Q: The target is a molybdopterin oxidoreductase from Spirochaetaceae, and the sequence shown may be only one domain of it: MIAENQRLIKLRTREDELTCIVCPIGCRMRITPEDGDLKVEGNRCKRGEIYAREEFSDPRRIVTATCALTGGEARRLSVKSSSGVPVDQIPRFLNALYELRIPAPVKSGDIIAENLGNSGVDLVSTMTVNAVAK
The binder is a nanobody, numbered sequentially along its chain, and it starts as: QVQLQESGGGSVQAGGSLRLSCVASGSISNIIITDWYRQAPGKQRELVAGISRRGYTVYGDFVKGRFTISRDNAKNTVYLQMDSLKPEDTAVYYCAALVRLSYNDPTDYWGHGTQVTVSS

Modelled complex:
Amino acid sequence: MIAENQRLIKLRTREDELTCIVCPIGCRMRITPEDGDLKVEGNRCKRGEIYAREEFSDPRRIVTATCALTGGEARRLSVKSSSGVPVDQIPRFLNALYELRIPAPVKSGDIIAENLGNSGVDLVSTMTVNAVAK
Amino acid sequence: QVQLQESGGGSVQAGGSLRLSCVASGSISNIIITDWYRQAPGKQRELVAGISRRGYTVYGDFVKGRFTISRDNAKNTVYLQMDSLKPEDTAVYYCAALVRLSYNDPTDYWGHGTQVTVSS
């Protein structure tokens, strides 16, 4: 309990501002730790509150990049993470991504690597690349 | 990308109960928030309840403790338990999911809706 609160506080030890993205209004929200909980201000709708709590507690981001491709009509393969990668794991995820060499052919949507960098998140192709004729 | 399938709607007498289910499929690991909305004829769509991936919940003011949102992660299903139903609760109930497909562009996905009719 206390360890969880201190881990959360360590990740975001000061109040933070977020723009609500759940509707076109784009409310500027402020999140402050209070009494072992979170105070959310500036939201105009209840959905904005739970969005703010989620983003503060477990920040994740989709990673997009290119990795090396061999034997294909292109030399690079556009890829993305299958889900949000924990923000603190993104450097490890990218290091593992940049070491990959993927043989053609590849179809859009193919899983390129599972659990890349021990993140729990897969890497997925966003393009189709045919193999070059021999 | 994400497909949502509602079930559990129907007709009940005032004071009765219904349980709605929303099963998600597709790129479900990218869902940030799953919600229930409702829309009665001639009225604006309004939030009934929402639940985040970590379990934070919110409810519309009209709910006043009568409805409960919950989630079963193993079945990728979000439930809305509706108790003490009133004729004013008659509406089409929609499941919605906020999905992060790219760094800055979350997108809402919507189910087809399920009719709830409460007779007096």
What are the structures and outcomes based on?

A: All of them are computed. The poses and the effects on binding come from a structure prediction model's view of the interface, and nothing here has been measured.

Q: The first trial pairs I33V in CDR1 with G50D in CDR2. The starting design has no pose the model trusts, so neither old residue has known contacts. Is the I33V+G50D variant predicted to be the better binder here?

A: No, predicted worse, so the starting design remains the incumbent. The variant has no trustworthy pose either, so contacts can't explain the result. All that can be said is that one edit trims a hydrophobic side chain and the other puts a charge where there was only glycine.

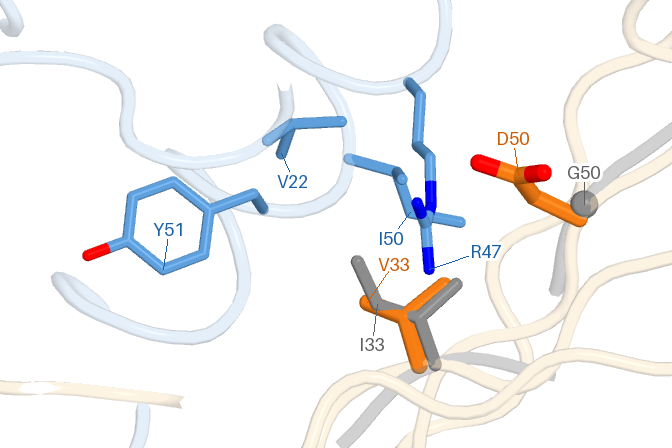
I33V and G50D in close-up, with the old side chains in gray, the new ones in orange and the target's V22, R47, I50 and Y51 in blue. In every panel, a dashed line is a polar contact in that particular model; the text follows the consensus of the predictions, so the two can differ.

Q: Next comes Y56F in CDR2 with S102A in CDR3. The old residues still have no reliable contacts. Does Y56F+S102A reduce the binder's affinity for the target?

A: No, it is predicted to raise it, and by a large margin. Both edits are carried forward. A usable pose now appears, with F56 lying against the target's I50, R53, E54 and S57, and A102 against its I62. Each edit removes a hydroxyl and leaves a less polar surface, which probably suits these contacts. The trial can't divide the credit between them.

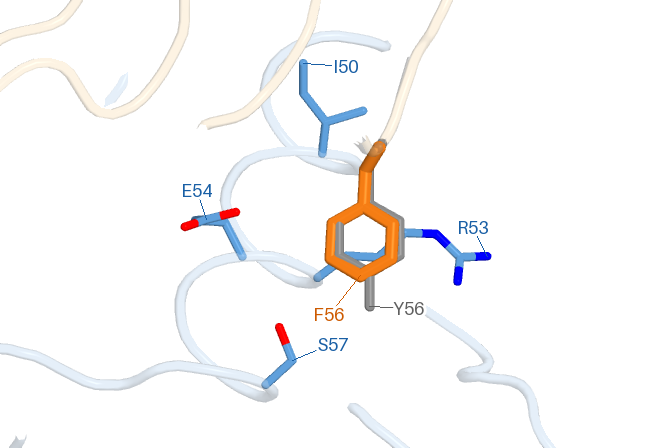
Y56F in close-up, with the target's I50, R53, E54 and S57.

Q: Now S29D in CDR1 and S52T in CDR2. In the incumbent, S29 lightly touches the target's S82 and S83, while S52 hydrogen-bonds to E54 and rests against it. Does S29D+S52T compromise binding relative to the incumbent?

A: No, it's a predicted improvement, and both edits are kept. T52 holds on to the hydrogen bond with the target's E54 and also reaches its I50. Threonine's additional methyl group is a plausible reason. D29 makes only a light contact with S83, so its share is unclear.

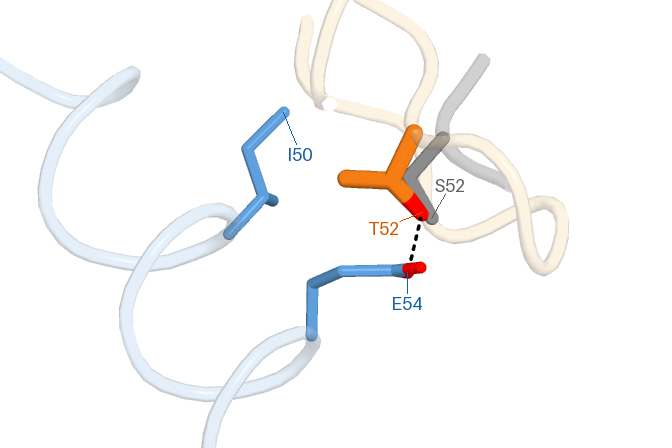
S52T in close-up, with the target's I50 and E54.

Q: Y59D in CDR2 is tried with L98V in CDR3. Y59 only grazes the target's K46, whereas L98 nestles against V22 and Y51. With Y59D+L98V, is binding to the target tightened or loosened?

A: Loosened, by the model's reckoning, and badly. The incumbent stands. V98 keeps the target's V22 but loses Y51, perhaps because valine is smaller. Elsewhere, the binder's Y103 lets go of T64. There are gains too: D59's backbone hydrogen-bonds to K46, Y37 hydrogen-bonds to R47, and R54 forms a salt bridge with D58. They evidently don't compensate.

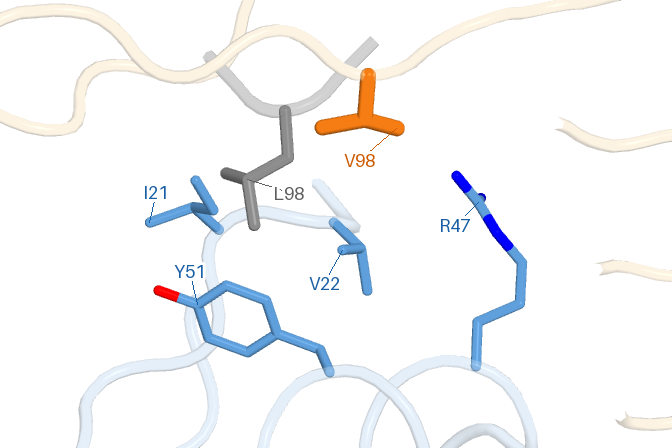
L98V in close-up, with the target's I21, V22, R47 and Y51.

Q: G50F and R53Y both fall in CDR2. G50 skims the target's I50, and R53 skims its E54. Is the G50F+R53Y variant predicted to be the better binder here?

A: No, predicted far worse, and the incumbent stays. The model no longer settles on a reliable pose, so the new contacts are unknown. One possibility is crowding, since phenylalanine is far bulkier than glycine. R53Y also removes a positive charge near an acidic residue, and the pair can't be separated.

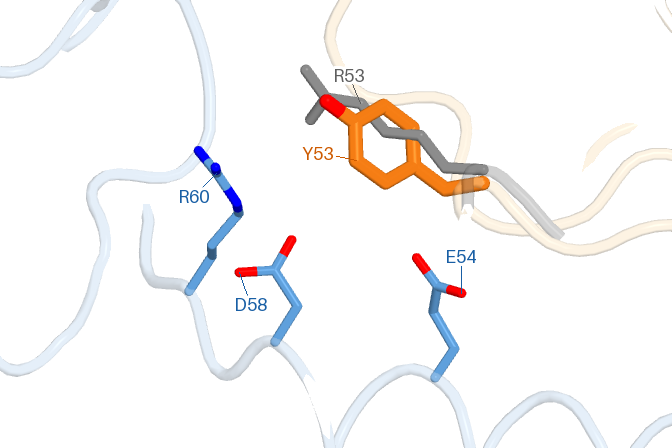
R53Y in close-up, with the variant laid onto the earlier design's pose and the target's E54, D58 and R60 drawn.

Q: I32V and D35E are both in CDR1. I32 sits against the target's Y51, and D35 forms a salt bridge with R47. Does I32V+D35E reduce the binder's affinity for the target?

A: Yes, the predicted drop is large, and neither edit is kept. E35 still has its salt bridge with the target's R47, but V32 loses Y51 and merely brushes E54. Three contacts elsewhere also go: F56 with I50, A102 with I62 and Y103 with T64. N104 gains contacts with R61 and I62. The smaller side chain at 32 may be part of the trouble, though the longer acid at 35 isn't cleared.

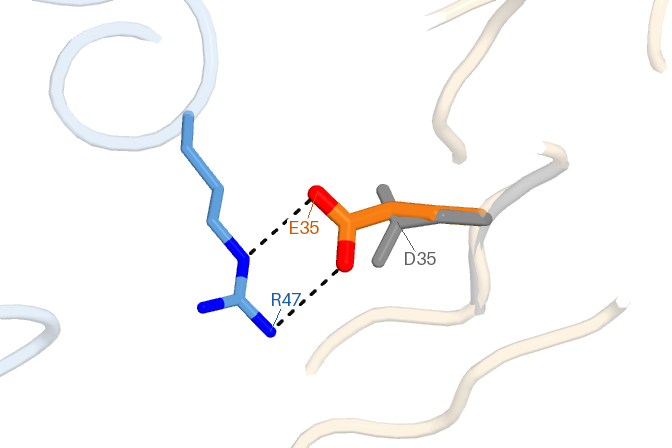
D35E in close-up, with the old binder laid onto the new pose and the target's R47 drawn.

Q: Y59D returns, this time with R100K in CDR3. Y59 still only grazes the target's K46, and R100 lies against I62. Does Y59D+R100K compromise binding relative to the incumbent?

A: Yes, it compromises it severely, according to the prediction, and the incumbent is unchanged. The pose becomes unreliable, so there are no new contacts to read. Lysine keeps arginine's positive charge, so loss of charge at 100 can't be the reason. Y59D has now been present in two poor pairs, but has not been tested alone.

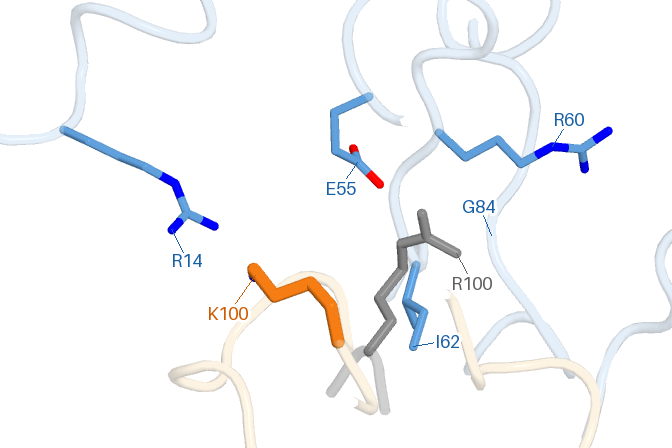
R100K in close-up, with the variant laid onto the earlier design's pose and the target's R14, E55, R60, I62 and G84 drawn.

Q: R54N in CDR2 is paired with L101T in CDR3. R54 hydrogen-bonds to the target's E54 through its backbone and lies against E54, S57 and D58. L101 has a faint contact with I62. With R54N+L101T, is binding to the target tightened or loosened?

A: Tightened, the model suggests, and both edits are carried forward. N54 keeps the backbone bond and adds side-chain hydrogen bonds to the target's E54 and D58, a reasonable fit for a small polar amide beside two acids. T101 touches I62 as faintly as before. Elsewhere, L98 reaches R47 and R100 hydrogen-bonds to the backbone of R60, while A102 loses its packing on I62 and Y103 loses T64.

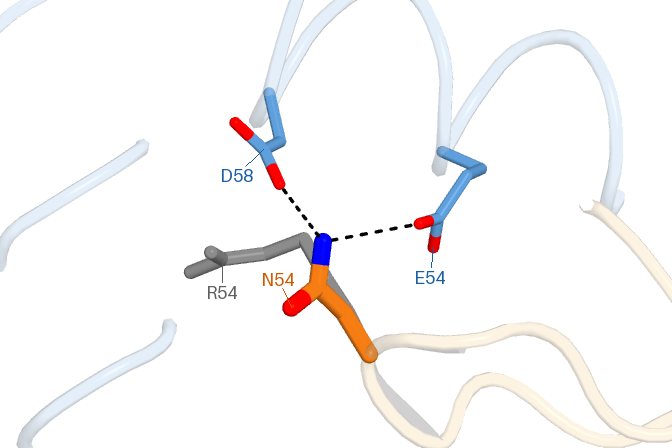
R54N in close-up, with the old binder laid onto the new pose and the target's E54 and D58 drawn.

Q: The same two positions change again, with N54S and T101I. N54 now bonds to the target's E54 and D58, and T101 just meets I62. Is the N54S+T101I variant predicted to be the better binder here?

A: No, predicted worse, and the incumbent holds. S54 keeps both kinds of hydrogen bond to the target's E54 but loses the one to D58, perhaps because serine is shorter. I101 does no more than T101 did, and N104 drops its packing against I62.

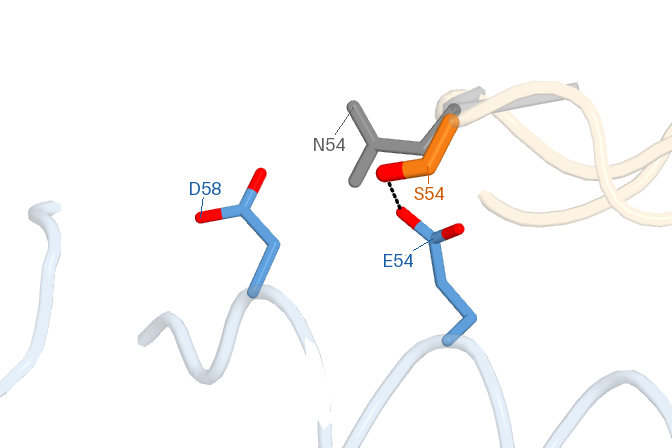
N54S in close-up, with the target's E54 and D58.

Q: I32A in CDR1 goes with N54K in CDR2. I32 leans on the target's Y51, and N54 has its bonds to E54 and D58. Does I32A+N54K reduce the binder's affinity for the target?

A: Yes, by a large predicted amount, so the incumbent stays. No dependable pose remains. Alanine offers much less surface than isoleucine for Y51, which may matter. Lysine's positive charge might be expected to suit two acids, yet it doesn't rescue the pair.

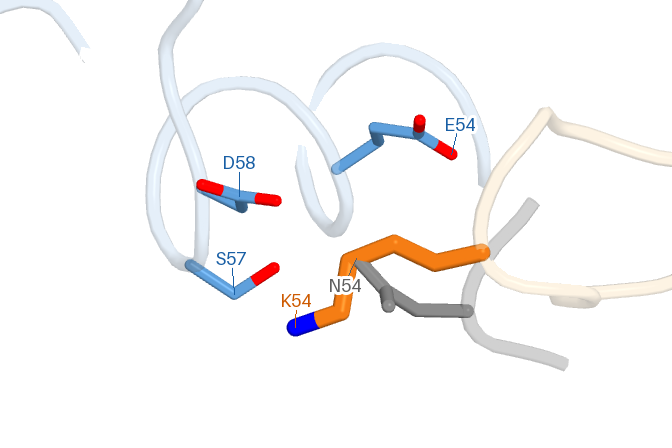
N54K in close-up, with the target's E54, S57 and D58.

Q: F56I in CDR2 is tried with P106F in CDR3. F56 covers the target's I50, R53, E54 and S57, and P106 rests on I21. Does F56I+P106F compromise binding relative to the incumbent?

A: Yes, it's predicted to be far worse, and neither edit is kept. I56 loses the target's S57, plausibly because it lacks the reach of an aromatic ring. F106 still rests on I21. However, I32 loses Y51 and L98 loses both R47 and Y51, so the damage spreads beyond the edited positions.

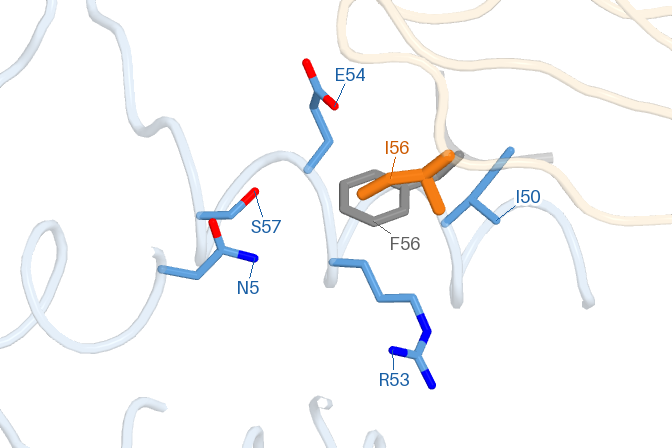
F56I in close-up, with the target's N5, I50, R53, E54 and S57.

Q: L98W and R100N are both in CDR3. L98 packs among the target's V22, R47 and Y51. R100 forms a salt bridge with E55 and hydrogen-bonds to the backbone of R60, though it also sits near the like-charged R61. With L98W+R100N, is binding to the target tightened or loosened?

A: Loosened, and heavily, in the prediction. The incumbent remains. W98 gains the target's I21 but loses R47, while N100 retains only a slight touch on I62. Asparagine has no charge to replace the salt bridge, a likely cost. I32 also loses Y51, and N104 loses its contact with R61 and its hydrogen bond to the backbone of I62.

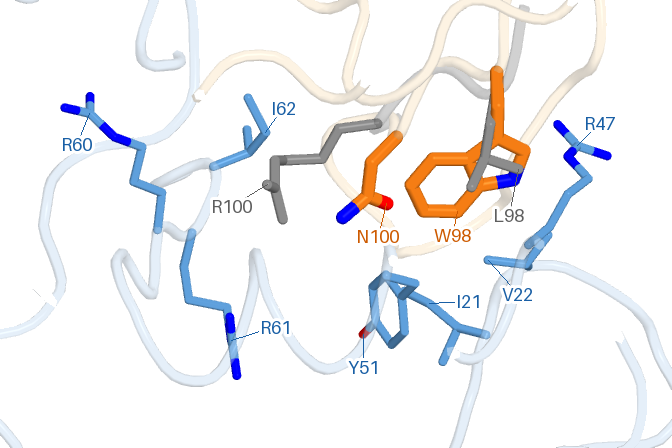
L98W and R100N in close-up, with the target's I21, V22, R47, Y51, R60, R61 and I62.

Q: Y59Q in CDR2 comes with A102Q in CDR3. Y59 grazes the target's K46, and A102 lightly meets I62 and T64. Is the Y59Q+A102Q variant predicted to be the better binder here?

A: No, predicted comparable, so the incumbent is retained. Q59 grazes K46 just as tyrosine did. Q102 keeps its light contacts and adds another with K80, while L98 loses Y51. Edits at such lightly engaged positions may simply have little to change.

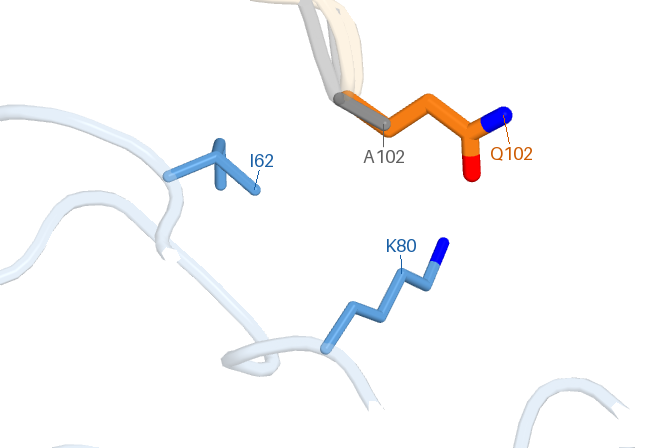
A102Q in close-up, with the target's I62 and K80.

Q: Y59L is now paired with L98F in CDR3. Y59 has its faint contact with the target's K46, and L98 packs against V22, R47 and Y51. Does Y59L+L98F reduce the binder's affinity for the target?

A: No, the prediction leaves it about as it was, and the incumbent stays. L59 touches K46 no more firmly. F98 keeps all three of leucine's contacts and adds I21, consistent with a hydrophobic side chain suiting this spot, but the extra contact brings no predicted gain.

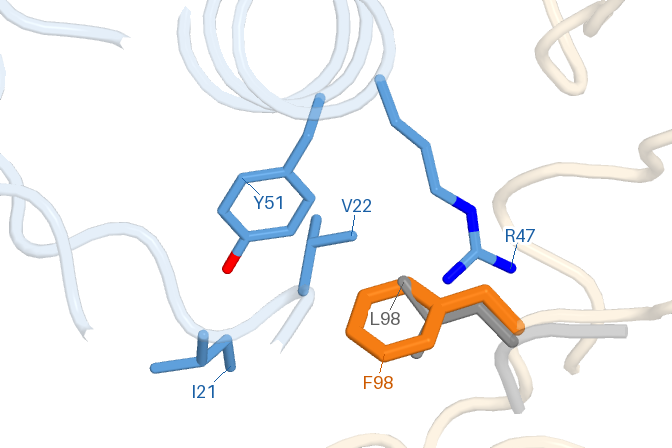
L98F in close-up, with the target's I21, V22, R47 and Y51.

Q: D35S in CDR1 is tried with D108E in CDR3. Both aspartates form salt bridges with the target's R47. Does D35S+D108E compromise binding relative to the incumbent?

A: Yes, it's predicted to be worse, and the incumbent stands. E108 keeps its salt bridge, but S35, having no charge, offers R47 only a hydrogen bond. I33, Y37 and L47 gain contacts with R47, while L98 loses both R47 and Y51 and F56 loses S57.

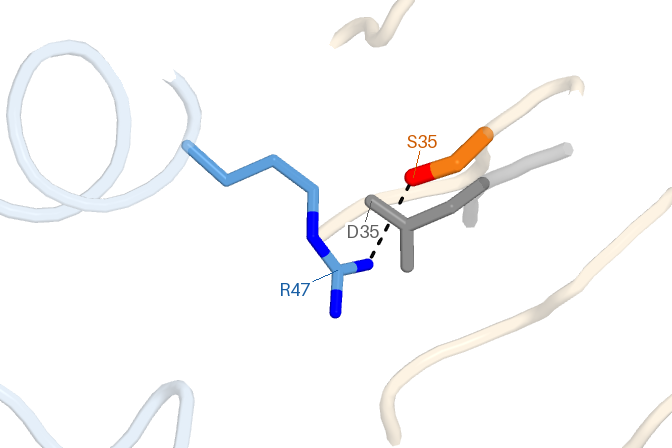
D35S in close-up, with the target's R47.

Q: Which design is the overall best, and what does it carry?

A: It is the incumbent set by R54N+L101T, which also carries Y56F, S102A, S29D and S52T. It is predicted to bind far better than the start, with moderate confidence in the interface. Its sequence is: QVQLQESGGGSVQAGGSLRLSCVASGSIDNIIITDWYRQAPGKQRELVAGITRNGFTVYGDFVKGRFTISRDNAKNTVYLQMDSLKPEDTAVYYCAALVRTAYNDPTDYWGHGTQVTVSS

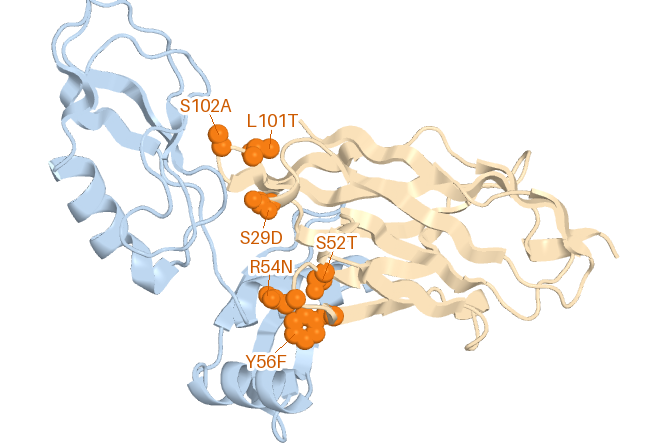
The whole final complex, with the target in pale blue, the binder in pale orange and the side chains that differ from the start as orange spheres.

Q: So what does this target want from a binder?

A: The predictions favor a hydrophobic core flanked by well-placed polar and charged groups. Every trial joined two edits, so each lesson about a single position is tentative.

For the core, keep an aromatic at 56, facing the target's I50 and its neighbors, and isoleucine at 32, against Y51. Both valine and alanine at 32 were in much weaker pairs. At 98, leucine or phenylalanine looks suitable, while valine and tryptophan both appeared in poor pairs.

Around it, D35 and D108 answer the target's R47 with negative charge. T52 and N54 serve its acidic E54, with N54 also reaching D58; arginine, serine and lysine at 54 all belonged to weaker designs. Arginine at 100 pairs with E55, and neither lysine nor asparagine held up there.

Avoid replacing G50 with something larger, as both attempts fared worse. Position 59 seems to accept glutamine or leucine, but aspartate there is suspect. Above all, favor side chains that keep the hydrophobic contacts and the charge pairing together, because a new contact in one place often came with losses in another.